The starting design is a 123-residue nanobody set against an RNA polymerase sigma factor 70 region 4 type 2 domain-containing protein from Arcobacter sp. FWKO B. All structures and binding effects described here are computed, not measured.

Target sequence: MAVLDITGAVASNIKILQGELKNEKELIEVLKKRLTKKEFKVFVAMEEGIDESKIADMVKMDEDGVAETYQTVIKKLNQEKLKQELTL

Starting nanobody: QVQLVETGGGLVQAGGSLRLSCAASGSTFDLLLTGWFRQAPGKEREFVATINFVKDTTYYADSVKGRFTISRDNGKNMVYLQMHSLKPEDTAIYYCAANDWSLRFGPESIDYWGQGTQVTVSS

Modelled complex:
Amino acid sequence: MAVLDITGAVASNIKILQGELKNEKELIEVLKKRLTKKEFKVFVAMEEGIDESKIADMVKMDEDGVAETYQTVIKKLNQEKLKQELTL
Amino acid sequence: QVQLVETGGGLVQAGGSLRLSCAASGSTFDLLLTGWFRQAPGKEREFVATINFVKDTTYYADSVKGRFTISRDNGKNMVYLQMHSLKPEDTAIYYCAANDWSLRFGPESIDYWGQGTQVTVSS
């Protein structure tokens, strides 16, 4: 049982993806190295469609902080170095 | 790091009720999934129930549906397992479990385990 299709969520947020993403387990290991726990939780919750106000309460930050955190994750996912680490 | 401590286990007669509690400490606002497993003597650890903090959804093993209820109190970092209509086959060590990175809730995918609390259901 899984919270989110993390592979699909990552793929849908990369503008230009060349190659296949690593499997879920290996993909999460890369994300651990490049994201903070807070960044990861914000990304998961946003991709599950949870309202920013509820996410803010969950992670103990204001809504602007949640939005900025999410944008930081999207920027990181689109860096060439991280894309190379995420793919086979 | 997250630490999990179970309480509320004990001896109860068949048909009785127990409420297990799991106190979480450390970076608990980071948790995505929490729940319960159990292990009877000579058997593999098996899934009992989980609650998804992101969506507030719950899932139960078929063997406990309708008898067990998982709930949480985020303000106190507590997860509960309310058990009703207990049977001798519910006898096991019950483990609290939690994930901060893993998005799956199988025994091989658990980030943190508690020490366990014994539940014994007599005939």

Numbering is sequential along each chain, with no antibody scheme, and residues belong to the binder unless marked as the target's. CDR3 pairs its backbone with target M1 and V3, while L103 rests against target V3, I6, I28 and F40, and W101 lies on target L31, K32, T36, K37 and F40. In CDR2, K55 and D56 form salt bridges with target E48 and K54. In CDR1, L32 meets target F40 and K41, and L33 meets target V3.

## Variant 1

What does K55->I/T57->Y/L103->F do to the starting design?

Prediction: The combination is expected to help, and it becomes the parent, the design on which further mutations are made. I55 gives up the salt bridge to target E48 for nonpolar contact with target V44 and A45. Y57 reaches target I50, where threonine had no lasting partner. F103 keeps target I6, I28 and F40, adds L4 and V44, and gains backbone hydrogen bonds to target L4 and E24. Broader hydrophobic burial is a plausible reason, but the pose also shifts, and no single mutation can take the credit.

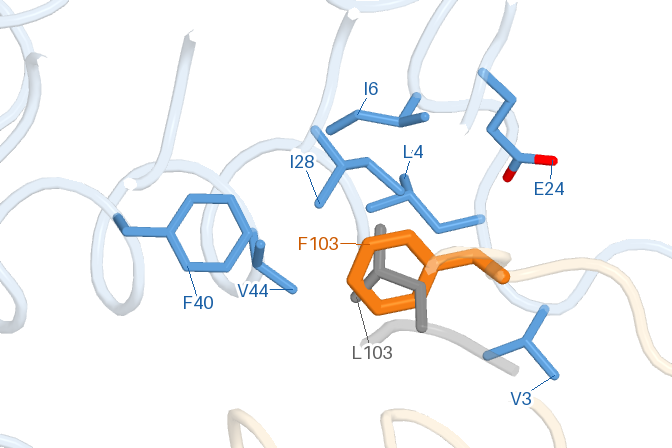
L103->F, with the old side chain gray, the new one orange, and target V3, L4, I6, E24, I28, F40 and V44 blue. The close-ups each come from a single predicted structure, whose polar contacts are dashed; the text follows the consensus of the predictions, so the two can differ.

## Variant 2

How does L33->G in CDR1 fare?

Prediction: It is expected to hurt, so the parent stays. Glycine has no side chain to lay against target V3. Y59 also loses that contact, and F103 loses its backbone pairing with target V3 and L4, suggesting that leucine helps hold the target's N-terminal segment in place.

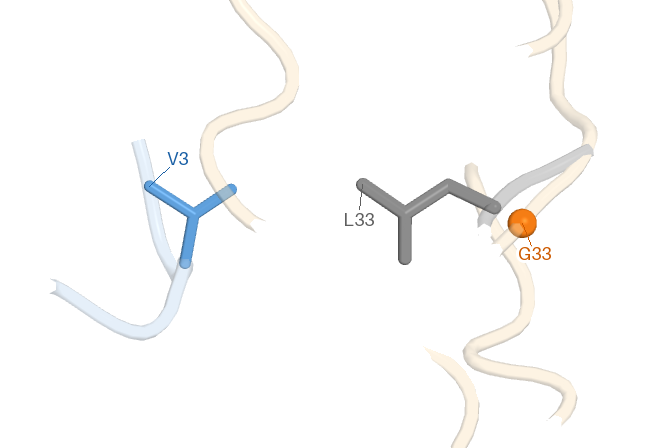
L33->G beside target V3.

## Variant 3

What follows from N52->R/F103->S?

Prediction: The pair is expected to hurt badly and is dropped. In the parent, N52 only grazes target V3, V44 and E48, while F103 sits among hydrophobic side chains. The variant cannot be placed reliably. Serine may leave that pocket empty, and arginine may crowd its neighbours.

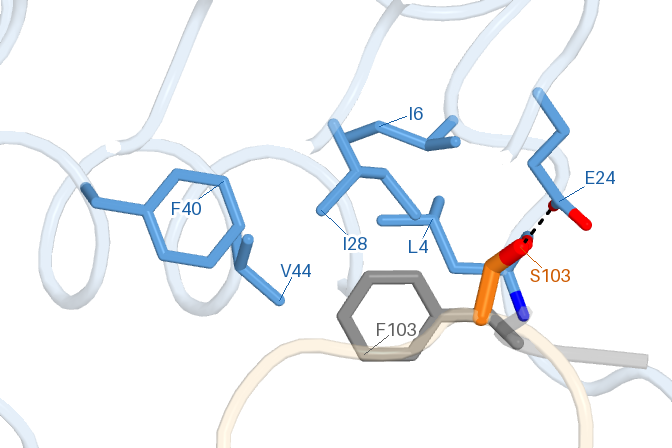
F103->S with target L4, I6, E24, I28, F40 and V44.

## Variant 4

What happens with I55->R in CDR2?

Prediction: Arginine is expected to hurt greatly, and I55 is retained. Isoleucine lies on target V44 and A45, whereas the variant has no dependable binding geometry. A long, charged side chain probably suits this nonpolar helix surface poorly.

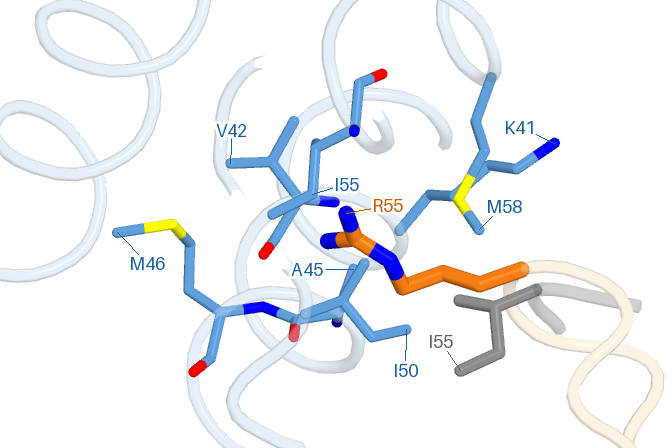
I55->R, overlaid on the parent's pose, with target K41, V42, A45, M46, I50, I55 and M58.

## Variant 5

How does F103->H in CDR3 compare with the parent?

Prediction: This swap is expected to hurt severely and is not kept. Phenylalanine contacts target L4, I6, I28, F40 and V44; with histidine, the nanobody's position becomes uncertain. Histidine is also a ring, but smaller and more polar, so the pocket appears to need more than aromatic character.

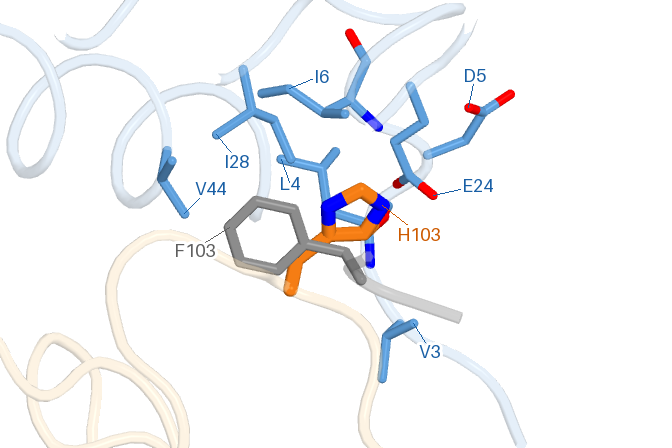
F103->H with target V3, L4, D5, I6, E24, I28 and V44.

## Variant 6

What is the effect of I55->W?

Prediction: Tryptophan is expected to hurt, leaving the parent in place. It keeps target A45 and spreads onto target K41, I50 and M58, but leaves target V44. Meanwhile V54 loses target F40 and V44, and Y59 loses its hydrogen bond to target E48. The bulky ring seems to make its contacts at its neighbours' expense.

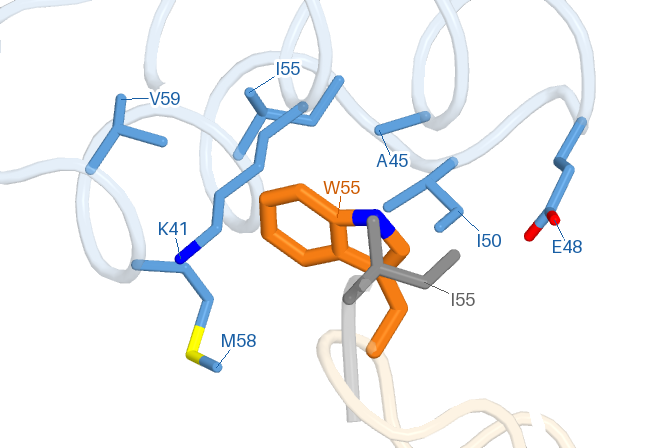
I55->W with target K41, A45, E48, I50, I55, M58 and V59.

## Variant 7

Where does L32->I/N52->R/Y59->F lead?

Prediction: Together these are expected to hurt a great deal, and none is kept. No trustworthy complex emerges. In the parent, L32 contacts target I28, N52 skims the surface, and Y59 hydrogen-bonds to target E48, which phenylalanine's side chain cannot do. N52->R also appears in variant 3, making it a suspect, though neither variant isolates it.

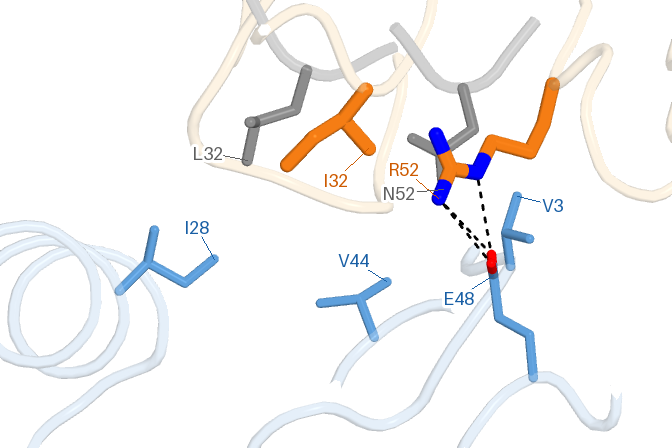
N52->R and L32->I with target V3, I28, V44 and E48.

## Variant 8

How does W101->G in CDR3 fare?

Prediction: Glycine is expected to help, and this variant is the new parent. In the shifted pose, tryptophan lies across target K25, I28, E29 and K32; glycine only brushes target E24, K25 and I28. Lost contact does not explain a gain. Perhaps the large ring sits awkwardly on this mostly charged surface, or glycine lets the loop relax.

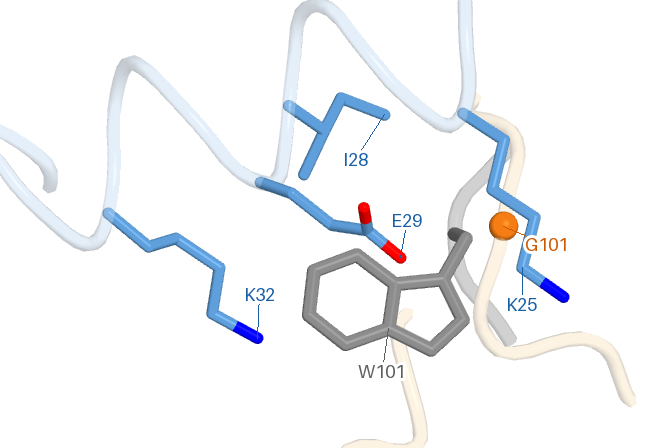
W101->G with target K25, I28, E29 and K32.

## Variant 9

What does Y59->I/G101->E bring?

Prediction: The two are expected to hurt heavily, so the parent stands. I59 still contacts target M1 and V3 but loses tyrosine's hydrogen bond to target E48. E101 reaches target K25, yet brings its negative charge close to target E29. The missing bond, the repulsion or both could be responsible.

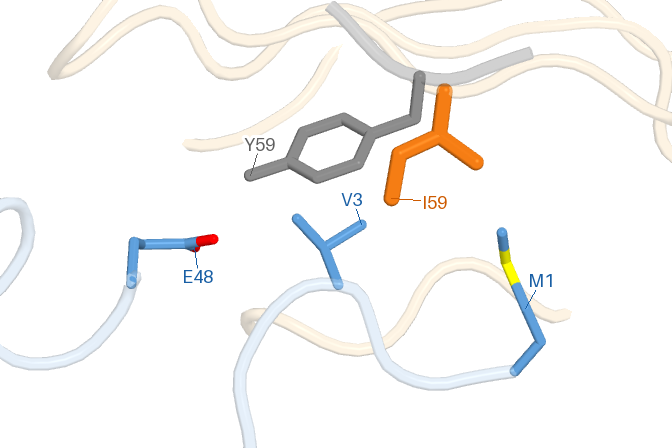
Y59->I with target M1, V3 and E48.

## Variant 10

What comes of D100->T/R104->T in CDR3?

Prediction: This pair is expected to help, and both mutations are carried forward. Position 100 has no stable target contact before or after. R104 rests on target A2, while T104 makes only glancing contact with target M1, A2, V3 and E24. The contacts offer no clear explanation, although neither of the removed charges forms a salt bridge to the target in the parent.

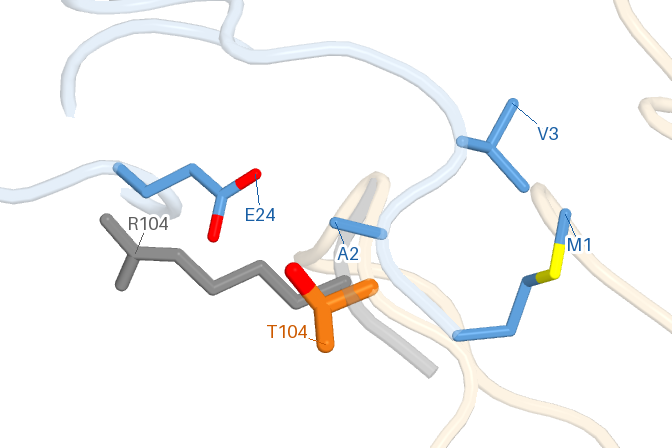
R104->T with target M1, A2, V3 and E24.

## Variant 11

How does the design respond to L32->I/F103->Y?

Prediction: These mutations are expected to hurt sharply and are discarded. Position 32 remains at the fringe, near target I28. Y103 preserves the backbone hydrogen bonds but loses contact with target F40. Its added hydroxyl may be costly to bury among nonpolar side chains.

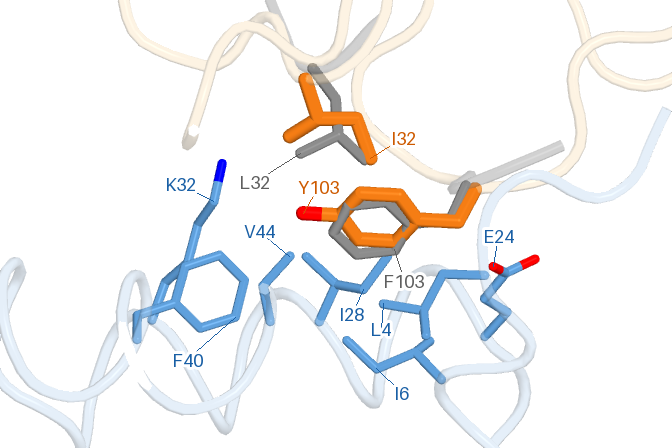
F103->Y and L32->I with target L4, I6, E24, I28, K32, F40 and V44.

## Variant 12

What about I55->V/F103->Y?

Prediction: The combination is expected to hurt greatly, and the parent is unchanged. The shorter V55 keeps target A45 and picks up I50, but lets go of target V44 and E48. Y103 again loses target F40, and a new hydrogen bond from N52 to target E48 does not compensate. Shared with variant 11, tyrosine is the likely cause, though it is not tested alone.

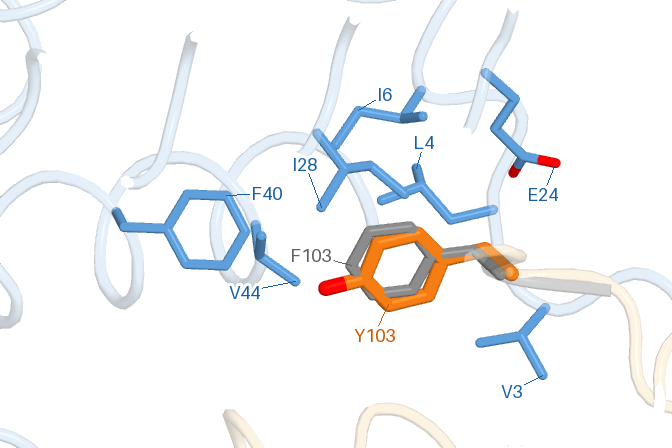
F103->Y with target V3, L4, I6, E24, I28, F40 and V44.

## Variant 13

What does T100->D/F103->L/T104->R, a return to three starting residues, do?

Prediction: The reversal is expected to hurt and is not adopted. L103 keeps target L4, I6 and I28 but loses target F40, V44 and the backbone bond to V3. R104 gains a salt bridge with target D5, and D100 just grazes target K25. A less well filled pocket may contribute, but the variant also undoes the favorable pair from variant 10.

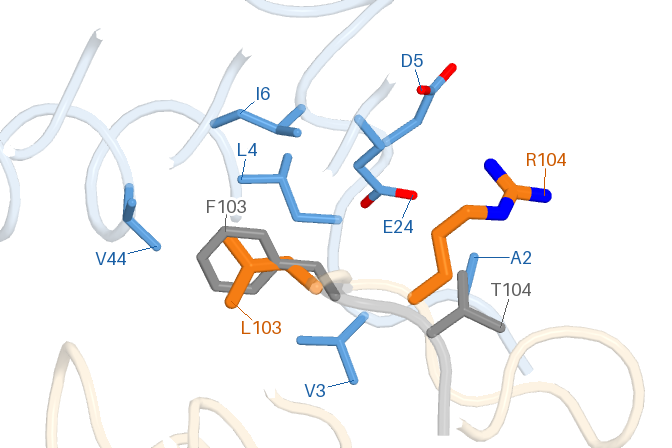
F103->L and T104->R with target A2, V3, L4, D5, I6, E24 and V44.

## Variant 14

What is the effect of D30->G in CDR1?

Prediction: It is expected to make little difference, and the parent keeps D30. Aspartate and glycine both merely skim target K32, so this side chain probably contributes little to the interface.

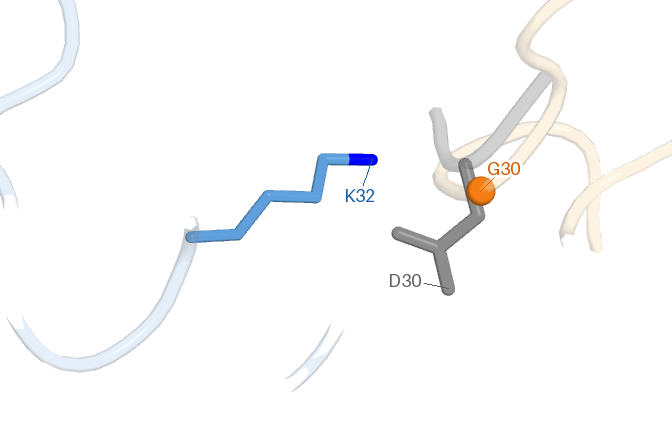
D30->G beside target K32.

## Variant 15

How does T58->A/Y59->H in CDR2 compare with the parent?

Prediction: Together they are expected to help, giving a new parent. Neither residue at 58 engages the target steadily. H59, like tyrosine, lies against target M1 and V3 and hydrogen-bonds to target E48, and now N52 bonds to that glutamate too. The smaller ring may allow a better polar arrangement, but the two mutations cannot be separated.

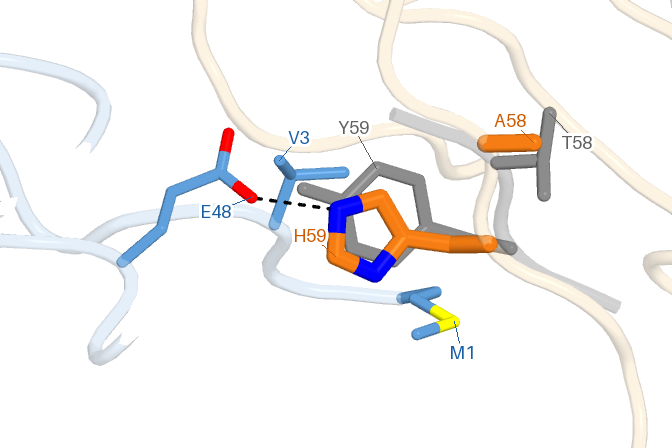
Y59->H and T58->A with target M1, V3 and E48.

## Variant 16

What follows from V54->F/F103->I?

Prediction: This pair is expected to hurt badly and is set aside. In the parent, V54 and F103 both contact target F40 and V44; the variant settles into no reliable arrangement. Both replacements are hydrophobic, which suggests that shape matters: phenylalanine may be too large at 54, or isoleucine too short and branched at 103.

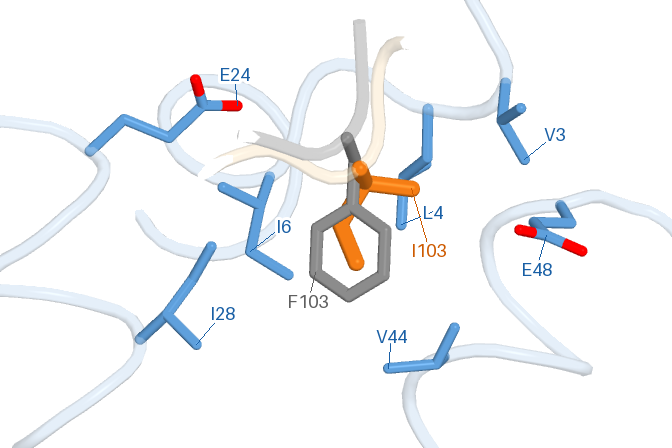
F103->I with target V3, L4, I6, E24, I28, V44 and E48.

## Variant 17

What happens with T104->Y?

Prediction: Tyrosine is expected to be about neutral, so T104 remains. It keeps threonine's contact with target A2 and adds target E24. Extra contact at this position apparently buys little.

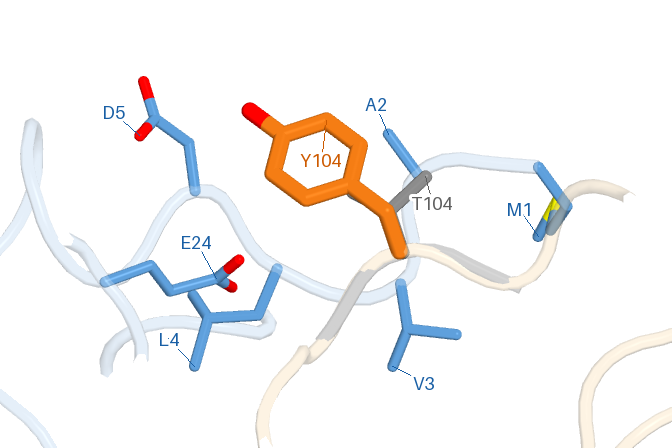
T104->Y with target M1, A2, V3, L4, D5 and E24.

## Variant 18

Where does L33->I/G106->Q lead?

Prediction: The two are expected to hurt severely, and neither is kept. I33 still meets target V3, and Q106 makes fuller contact with target M1 than glycine does. However, H59 loses target M1, and F103 loses target V44 and its backbone bond to target L4. Either mutation might nudge the target's N-terminal segment out of position.

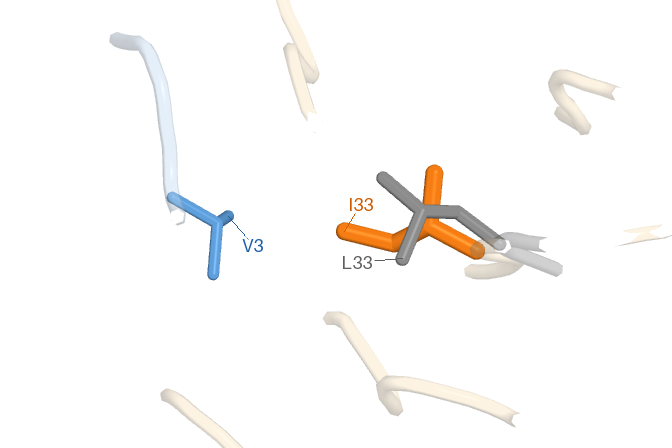
L33->I beside target V3.

## Variant 19

What does T50->M/I55->D/G101->Q do?

Prediction: The set is expected to hurt greatly, so the parent stays. M50 settles against target V3, and Q101 hydrogen-bonds to target K25. But D55 gives up isoleucine's contacts with target K41, V44, A45 and M58 and puts a negative charge near target E48, while Y57 loses target K54 and M58. Aspartate is the likeliest cause, though it is not isolated.

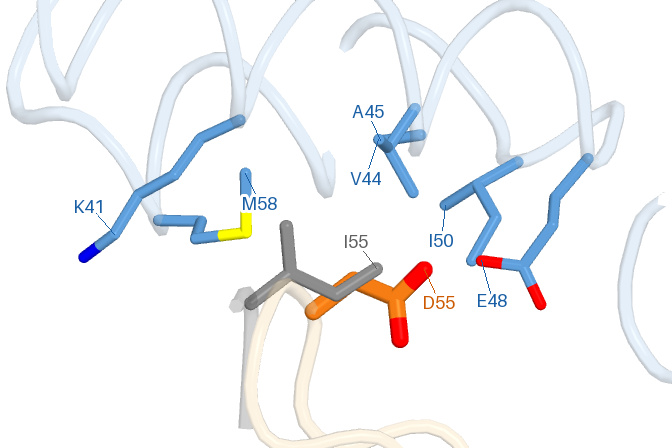
I55->D with target K41, V44, A45, E48, I50 and M58.

## The resulting design

Variant 15 is the best overall and is predicted to be far better than the start. It carries K55->I/T57->Y/T58->A/Y59->H/D100->T/W101->G/L103->F/R104->T.

Final nanobody: QVQLVETGGGLVQAGGSLRLSCAASGSTFDLLLTGWFRQAPGKEREFVATINFVIDYAHYADSVKGRFTISRDNGKNMVYLQMHSLKPEDTAIYYCAANTGSFTFGPESIDYWGQGTQVTVSS

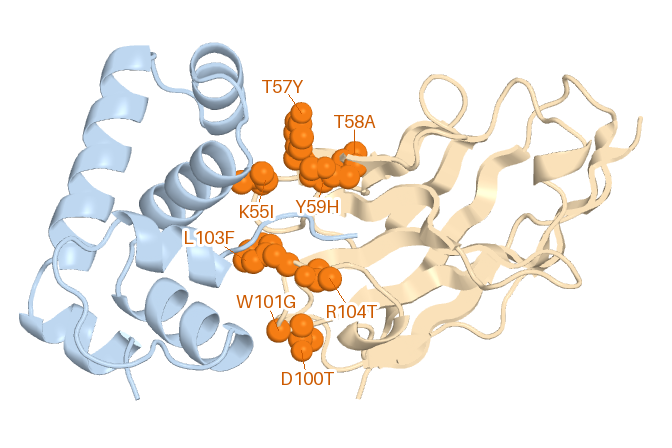
The whole final complex, with the target pale blue, the binder pale orange, and side chains that differ from the start as orange spheres.

## What this target wants

The predictions favor a closely fitted hydrophobic centre. Phenylalanine at 103 sits among target L4, I6, I28, F40 and V44, and every variant replacing it fares worse, although only histidine is tested alone. Beside it, V54 and I55 cover the target helix around K41 and V44, and Y57 extends onto target I50, K54 and M58. At 55, a medium-sized aliphatic side chain is favored over a charged or very bulky one.

They also favor a hold on the target's N-terminus: backbone pairing from F103 and F105, supported by L33 on target V3 and F47 on target M1. Position 59 appears to need a side chain that both covers this segment and hydrogen-bonds to target E48, as histidine and tyrosine do. N52 and S102 add hydrogen bonds to target E48 and E24, respectively.

At the edges, glycine is favored over tryptophan at 101, while 30 and 104 tolerate the single mutations tried. The predictions argue against polar groups at 103, removing the side chain at 33 and, less certainly, arginine at 52 or acidic residues near target E29 and E48.